Side-chain changes in an antibody Fv against ZapA

The target is cell division protein ZapA: MSTQAVEIQVLGRILKVNCPTGQEDALREAAKDFDQRLQDLSERTKINNAEQLLMFTGLNICNELHQQRHEQQGNDSNLSNRINALAESLDKALQNQPKR

The starting Fv has a heavy chain (HC) and a light chain (LC), each numbered sequentially: VH: EVQLVQSGAEVKKPGSSVKVSCKASGYTFTDHAISWVRQAPGQGLEWMGVISALSGDTNYAQKFQGRVTITADESTSTAYMELSSLRSEDTAVYYCARASGTDVFNLEYWGQGTLVTVSS VL: NFMLTQPHSVSESPGKTVTISCTRSSGNIGVAGVQWYQQRPGSAPTTVIYENDKRPSGVPDRFSGSIDSSSNSASLTISGLKTEDEADYYCQSGDSRTKVAVFGGGTKLTVL

All structures and binding effects described here come from computed predictions, and none has been measured.

What happens when HC G101F puts an aromatic ring on a glycine position in CDR-H3? Result: the variant is predicted to bind more weakly. The glycine only grazes target I14, and the phenylalanine cannot be placed reliably. There may be too little room for a ring, but the contacts cannot confirm that. The starting design remains the running best.

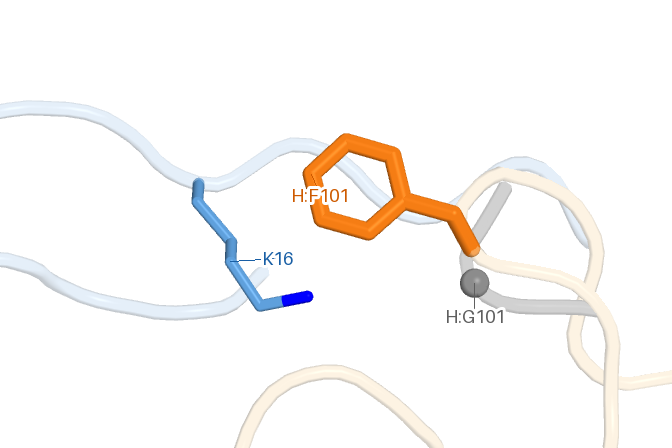
HC G101F is shown with target K16, with the old side chain gray, the new one orange and the target residue blue. Dashes in these pictures mark polar contacts in a single prediction; some don't hold up in repeat predictions, and the text doesn't count them.

Does lengthening an acid in CDR-L2, with LC D53E, make a difference? Result: predicted binding is about the same. Neither acid keeps a steady contact with ZapA, which probably explains the indifference. Elsewhere, LC I67 comes to rest against target N48, to no evident benefit, and the change is not kept.

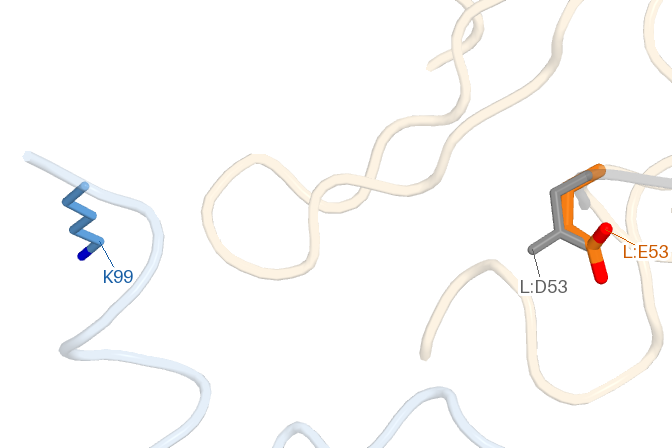
LC D53E is shown with target K99.

What about LC G33N, which adds a small amide to CDR-L1? Result: the change is predicted to boost binding. Where glycine hardly reaches target R13, asparagine forms a hydrogen bond with it, and an amide oxygen is a natural partner for arginine. Hydrogen bonds also appear between the LC I29 backbone and target N48, and between LC S96 and target D35, so some of the gain may come from the light chain settling into place. This variant becomes the running best.

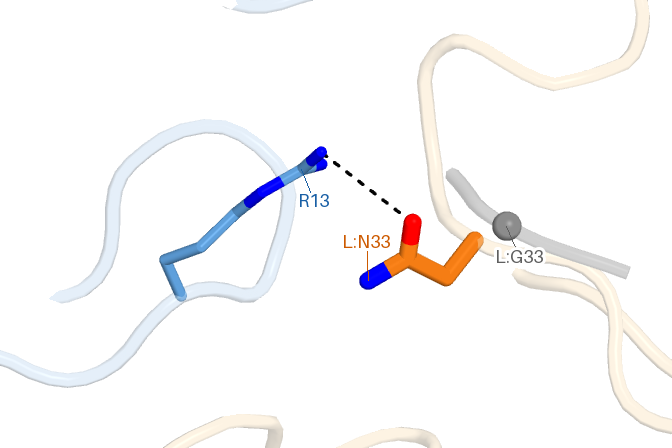
LC G33N is shown with target R13.

How does the design respond when HC D31N removes a charge from CDR-H1? Result: the predicted effect is neutral. The aspartate's salt bridge with target K16 gives way to a hydrogen bond from the asparagine's backbone to the same lysine. One polar contact seems to stand in for the other. The running best keeps aspartate.

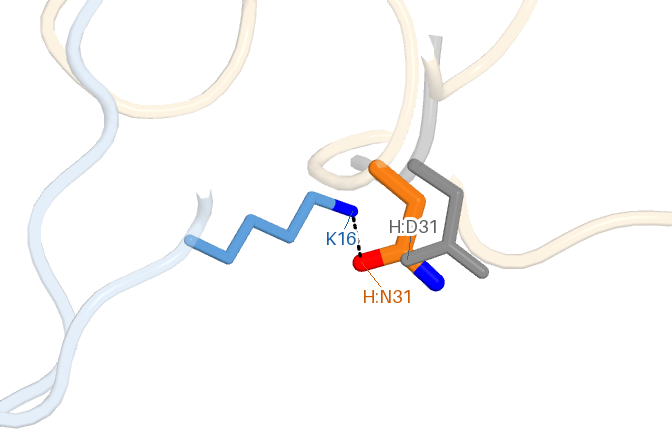
HC D31N is shown with target K16.

What follows if LC N28S shortens a polar side chain in CDR-L1? Result: this is expected to reduce affinity. In the running best, asparagine hydrogen-bonds to target S42 and to the backbone of target S42 and I47, while lying against target K46. Serine may be too short to span that patch, although its modelled position is too uncertain to say which contacts survive. The change is dropped.

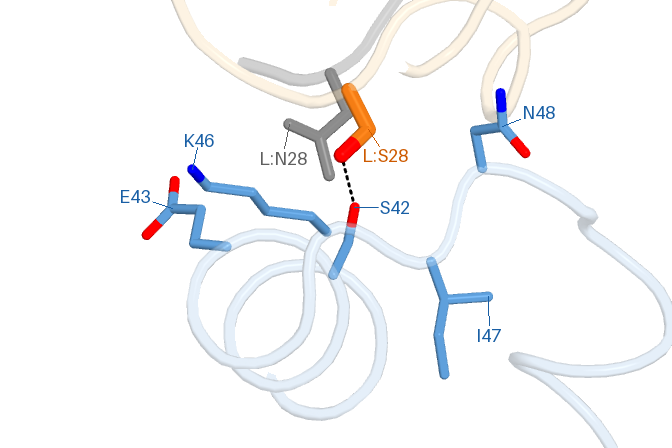
LC N28S is shown with target S42, E43, K46, I47 and N48.

How does HC G101F fare in CDR-H3 now that LC N33 is present? Result: it is again computed to be unfavorable. As before, glycine's faint contact with target I14 is exchanged for a ring with no dependable placement. The light-chain change apparently does nothing to accommodate it, and glycine stays.

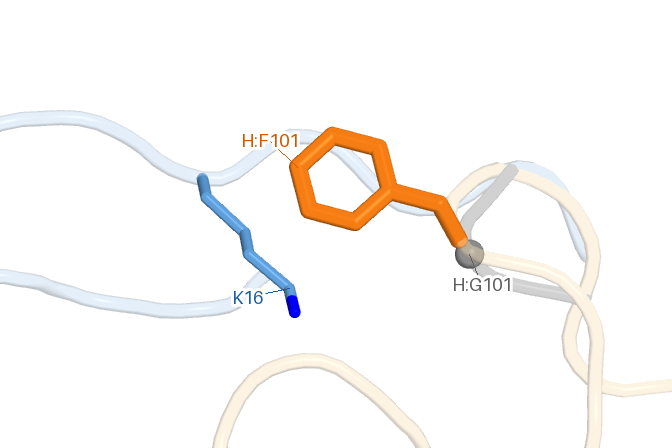
HC G101F, made in the design carrying LC N33, is shown with target K16.

Suppose LC N28Q keeps the amide in CDR-L1 but extends it by one carbon: what then? Result: the variant is predicted to bind more tightly. Glutamine gives up the asparagine's hydrogen bonds to target S42 and I47, and lies against target S42 and K46. Taken with serine, this suggests that reach and surface fit matter more here than those particular hydrogen bonds. LC Q28 joins the running best.

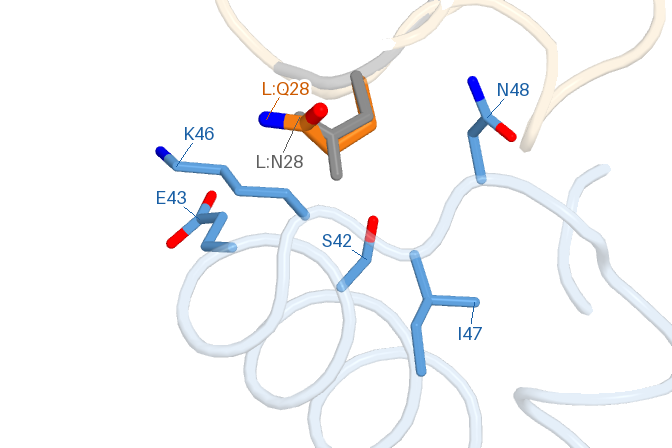
LC N28Q is shown with target S42, E43, K46, I47 and N48.

What does LC R97S do, trading a long cation in CDR-L3 for a small hydroxyl? Result: the predicted effect on binding is negative. Arginine lies along target Q39 and forms salt bridges with target D40 and E43, whereas serine merely brushes target D35. This acidic stretch of helix appears to reward length and positive charge, though the step removes both at once and cannot separate them. Arginine is retained.

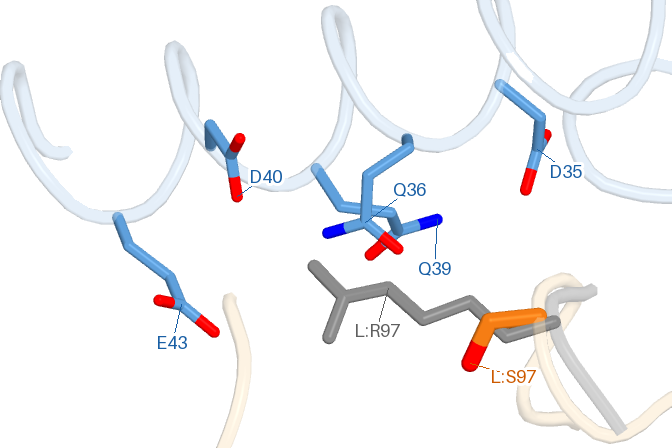
LC R97S is shown with target D35, Q36, Q39, D40 and E43.

Does it matter if HC V104F enlarges a hydrophobic residue in CDR-H3? Result: expected affinity is essentially unchanged. Both residues sit against target Q9, G12 and I14, and both make a backbone-to-backbone hydrogen bond with target G12. The ring finds no new partner, which may be why the extra bulk adds nothing. Valine stays.

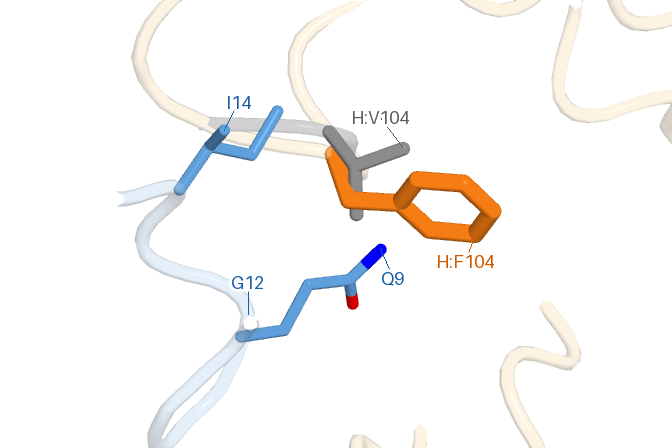
HC V104F is shown with target Q9, G12 and I14.

And if LC N33W replaces the small amide in CDR-L1 with an indole? Result: the variant is predicted to bind far more weakly. Tryptophan rests against target R13, but the hydrogen bond is gone. Since asparagine outperforms both glycine and tryptophan, the site seems to suit a compact hydrogen-bond acceptor, and so large a ring may also crowd it. The running best keeps LC N33.

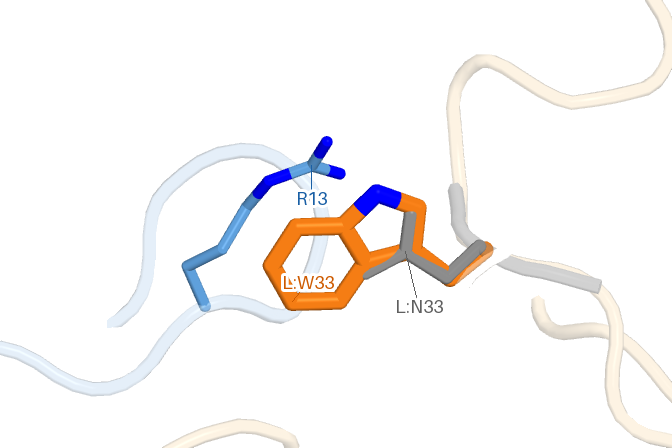
LC N33W is shown with target R13.

What comes of HC A33F, which turns a methyl group in CDR-H1 into an aromatic side chain? Result: the change is expected to enhance affinity. Alanine has no lasting contact with ZapA, while phenylalanine reaches target E7 and I14. The ring plausibly covers strand surface made up of the isoleucine and the glutamate's carbon stem. The hydrogen bond from HC S52 to target E7, seen in the starting design, also returns. HC F33 is carried forward.

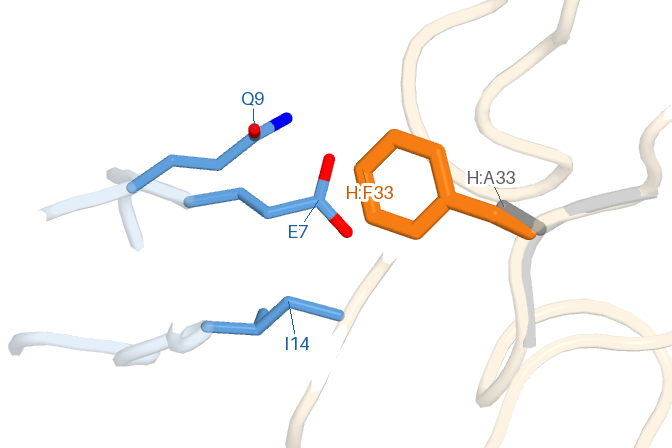
HC A33F is shown with target E7, Q9 and I14.

How does an acid behave in CDR-H3 when the change is HC G101E? Result: it is computed to be neutral. Glutamate skims target I14 and K16 without forming a salt bridge to the lysine. The position can therefore take a side chain, and perhaps a flexible one escapes the difficulty that phenylalanine meets. The running best retains glycine.

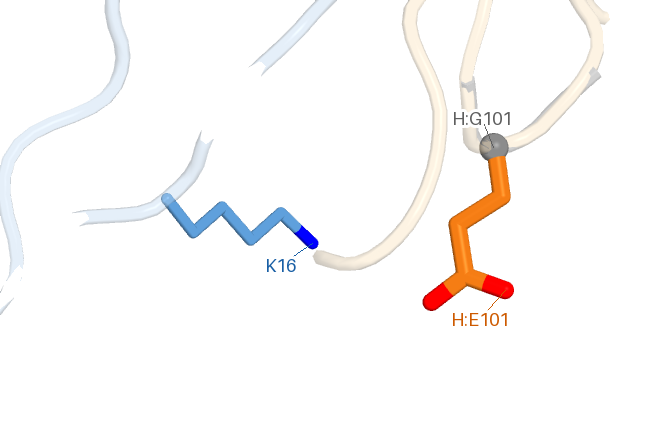
HC G101E is shown with target K16.

What of HC D103E, which lengthens an acid in the same loop? Result: it is predicted to diminish binding sharply. Either acid makes only glancing contact with target G12, R13 and I14, so the direct contacts do not explain the loss. Next door, however, HC V104 and F105 both lose their packing against target G12. Aspartate may hold the loop in the shape that presents those neighbors, and it stays.

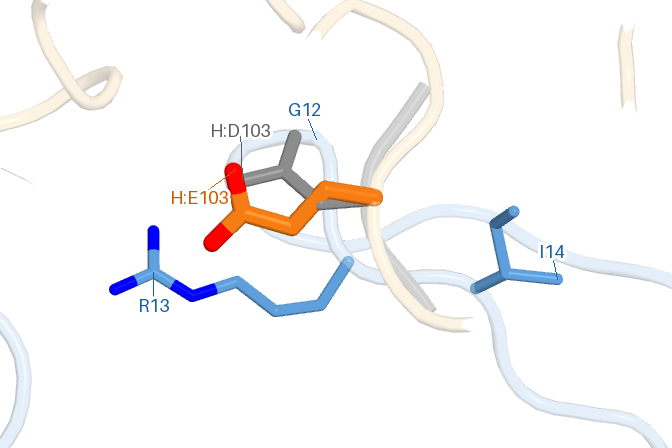
HC D103E is shown with target G12, R13 and I14.

Where does LC A32V lead, with a branched side chain in CDR-L1? Result: the change is computed to be favorable. Alanine scarcely meets target L11 and R13, whereas valine nestles against target L11. LC V31 and S96 also touch that leucine, so the added methyl groups probably fill out a small hydrophobic cluster around it. LC V32 enters the running best.

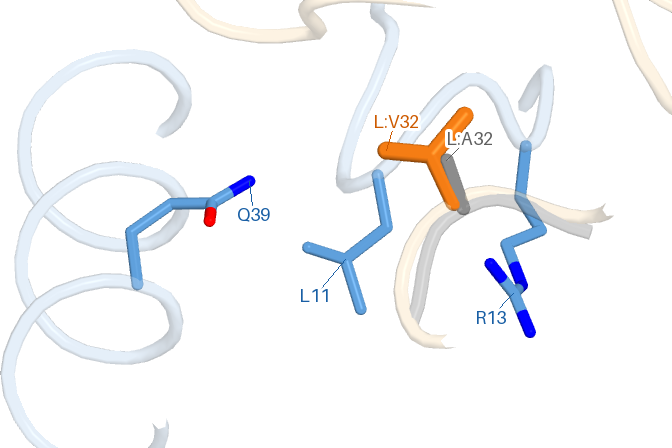
LC A32V is shown with target L11, R13 and Q39.

What happens when HC L54S makes a hydrophobic position in CDR-H2 polar? Result: predicted affinity holds about level. Leucine leans on target E7, and serine hydrogen-bonds to it instead. Glutamate offers both a carbon stem and a charged tip, and the two ways of engaging it seem to be of similar worth. Leucine is kept.

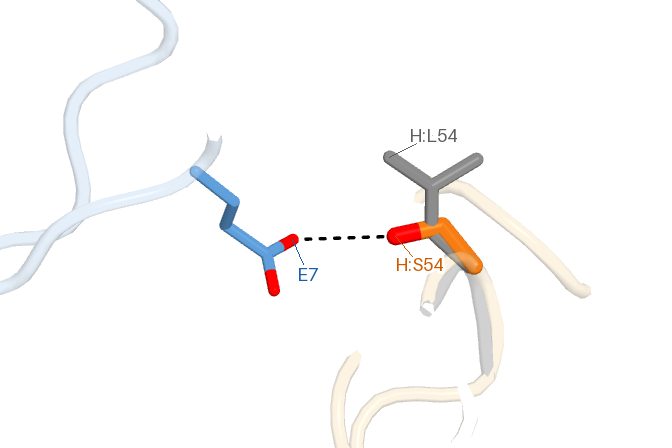
HC L54S is shown with target E7, with the old binder laid onto the new pose.

The best design of the series carries HC A33F with LC N28Q, A32V and G33N. Its interface is modelled with confidence, and it is predicted to bind far more tightly than the start: VH: EVQLVQSGAEVKKPGSSVKVSCKASGYTFTDHFISWVRQAPGQGLEWMGVISALSGDTNYAQKFQGRVTITADESTSTAYMELSSLRSEDTAVYYCARASGTDVFNLEYWGQGTLVTVSS VL: NFMLTQPHSVSESPGKTVTISCTRSSGQIGVVNVQWYQQRPGSAPTTVIYENDKRPSGVPDRFSGSIDSSSNSASLTISGLKTEDEADYYCQSGDSRTKVAVFGGGTKLTVL

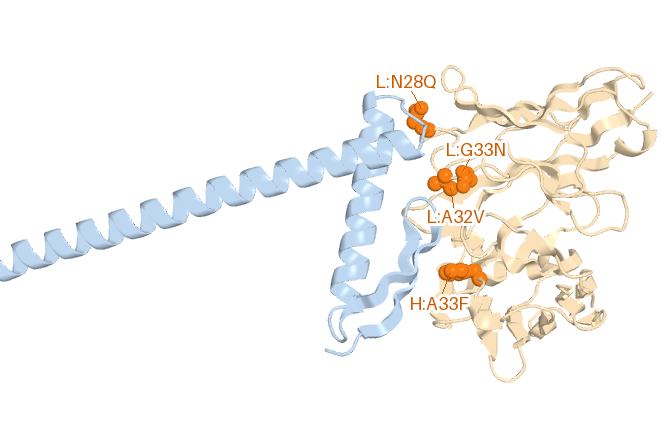
The whole final complex is shown with ZapA pale blue, the Fv pale orange and the side chains that differ from the start as orange spheres.

So what does ZapA want from a binder? Along its strands and the turn between them, the predictions favor a CDR-H3 that pairs backbone to backbone, HC T102 with target I14 and HC V104 with target G12. HC F105 lies against the turn, and the short acid at HC 103 appears to support this arrangement. An aromatic ring at HC 33 covers target E7 and I14, beside the hydrogen bond from HC S52. There is more latitude at HC 31, 54 and 104, where the alternatives tried keep the same target partners.

On the light chain, the predictions favor small branched hydrophobic residues at LC 31 and 32 around target L11, a compact amide at LC 33 near target R13, and the longer amide at LC 28 against target S42 and K46. Facing the helix, LC S96 hydrogen-bonds to target D35 and Q39, and LC R97 supplies a long cation for target E43.

The changes most disfavored in the predictions are tryptophan at LC 33 and glutamate at HC 103, followed by phenylalanine at HC 101 and serine at LC 28 or 97. Added size is favored where it finds a close fit on the target without disturbing the neighboring contacts, and even one extra carbon deserves caution inside CDR-H3.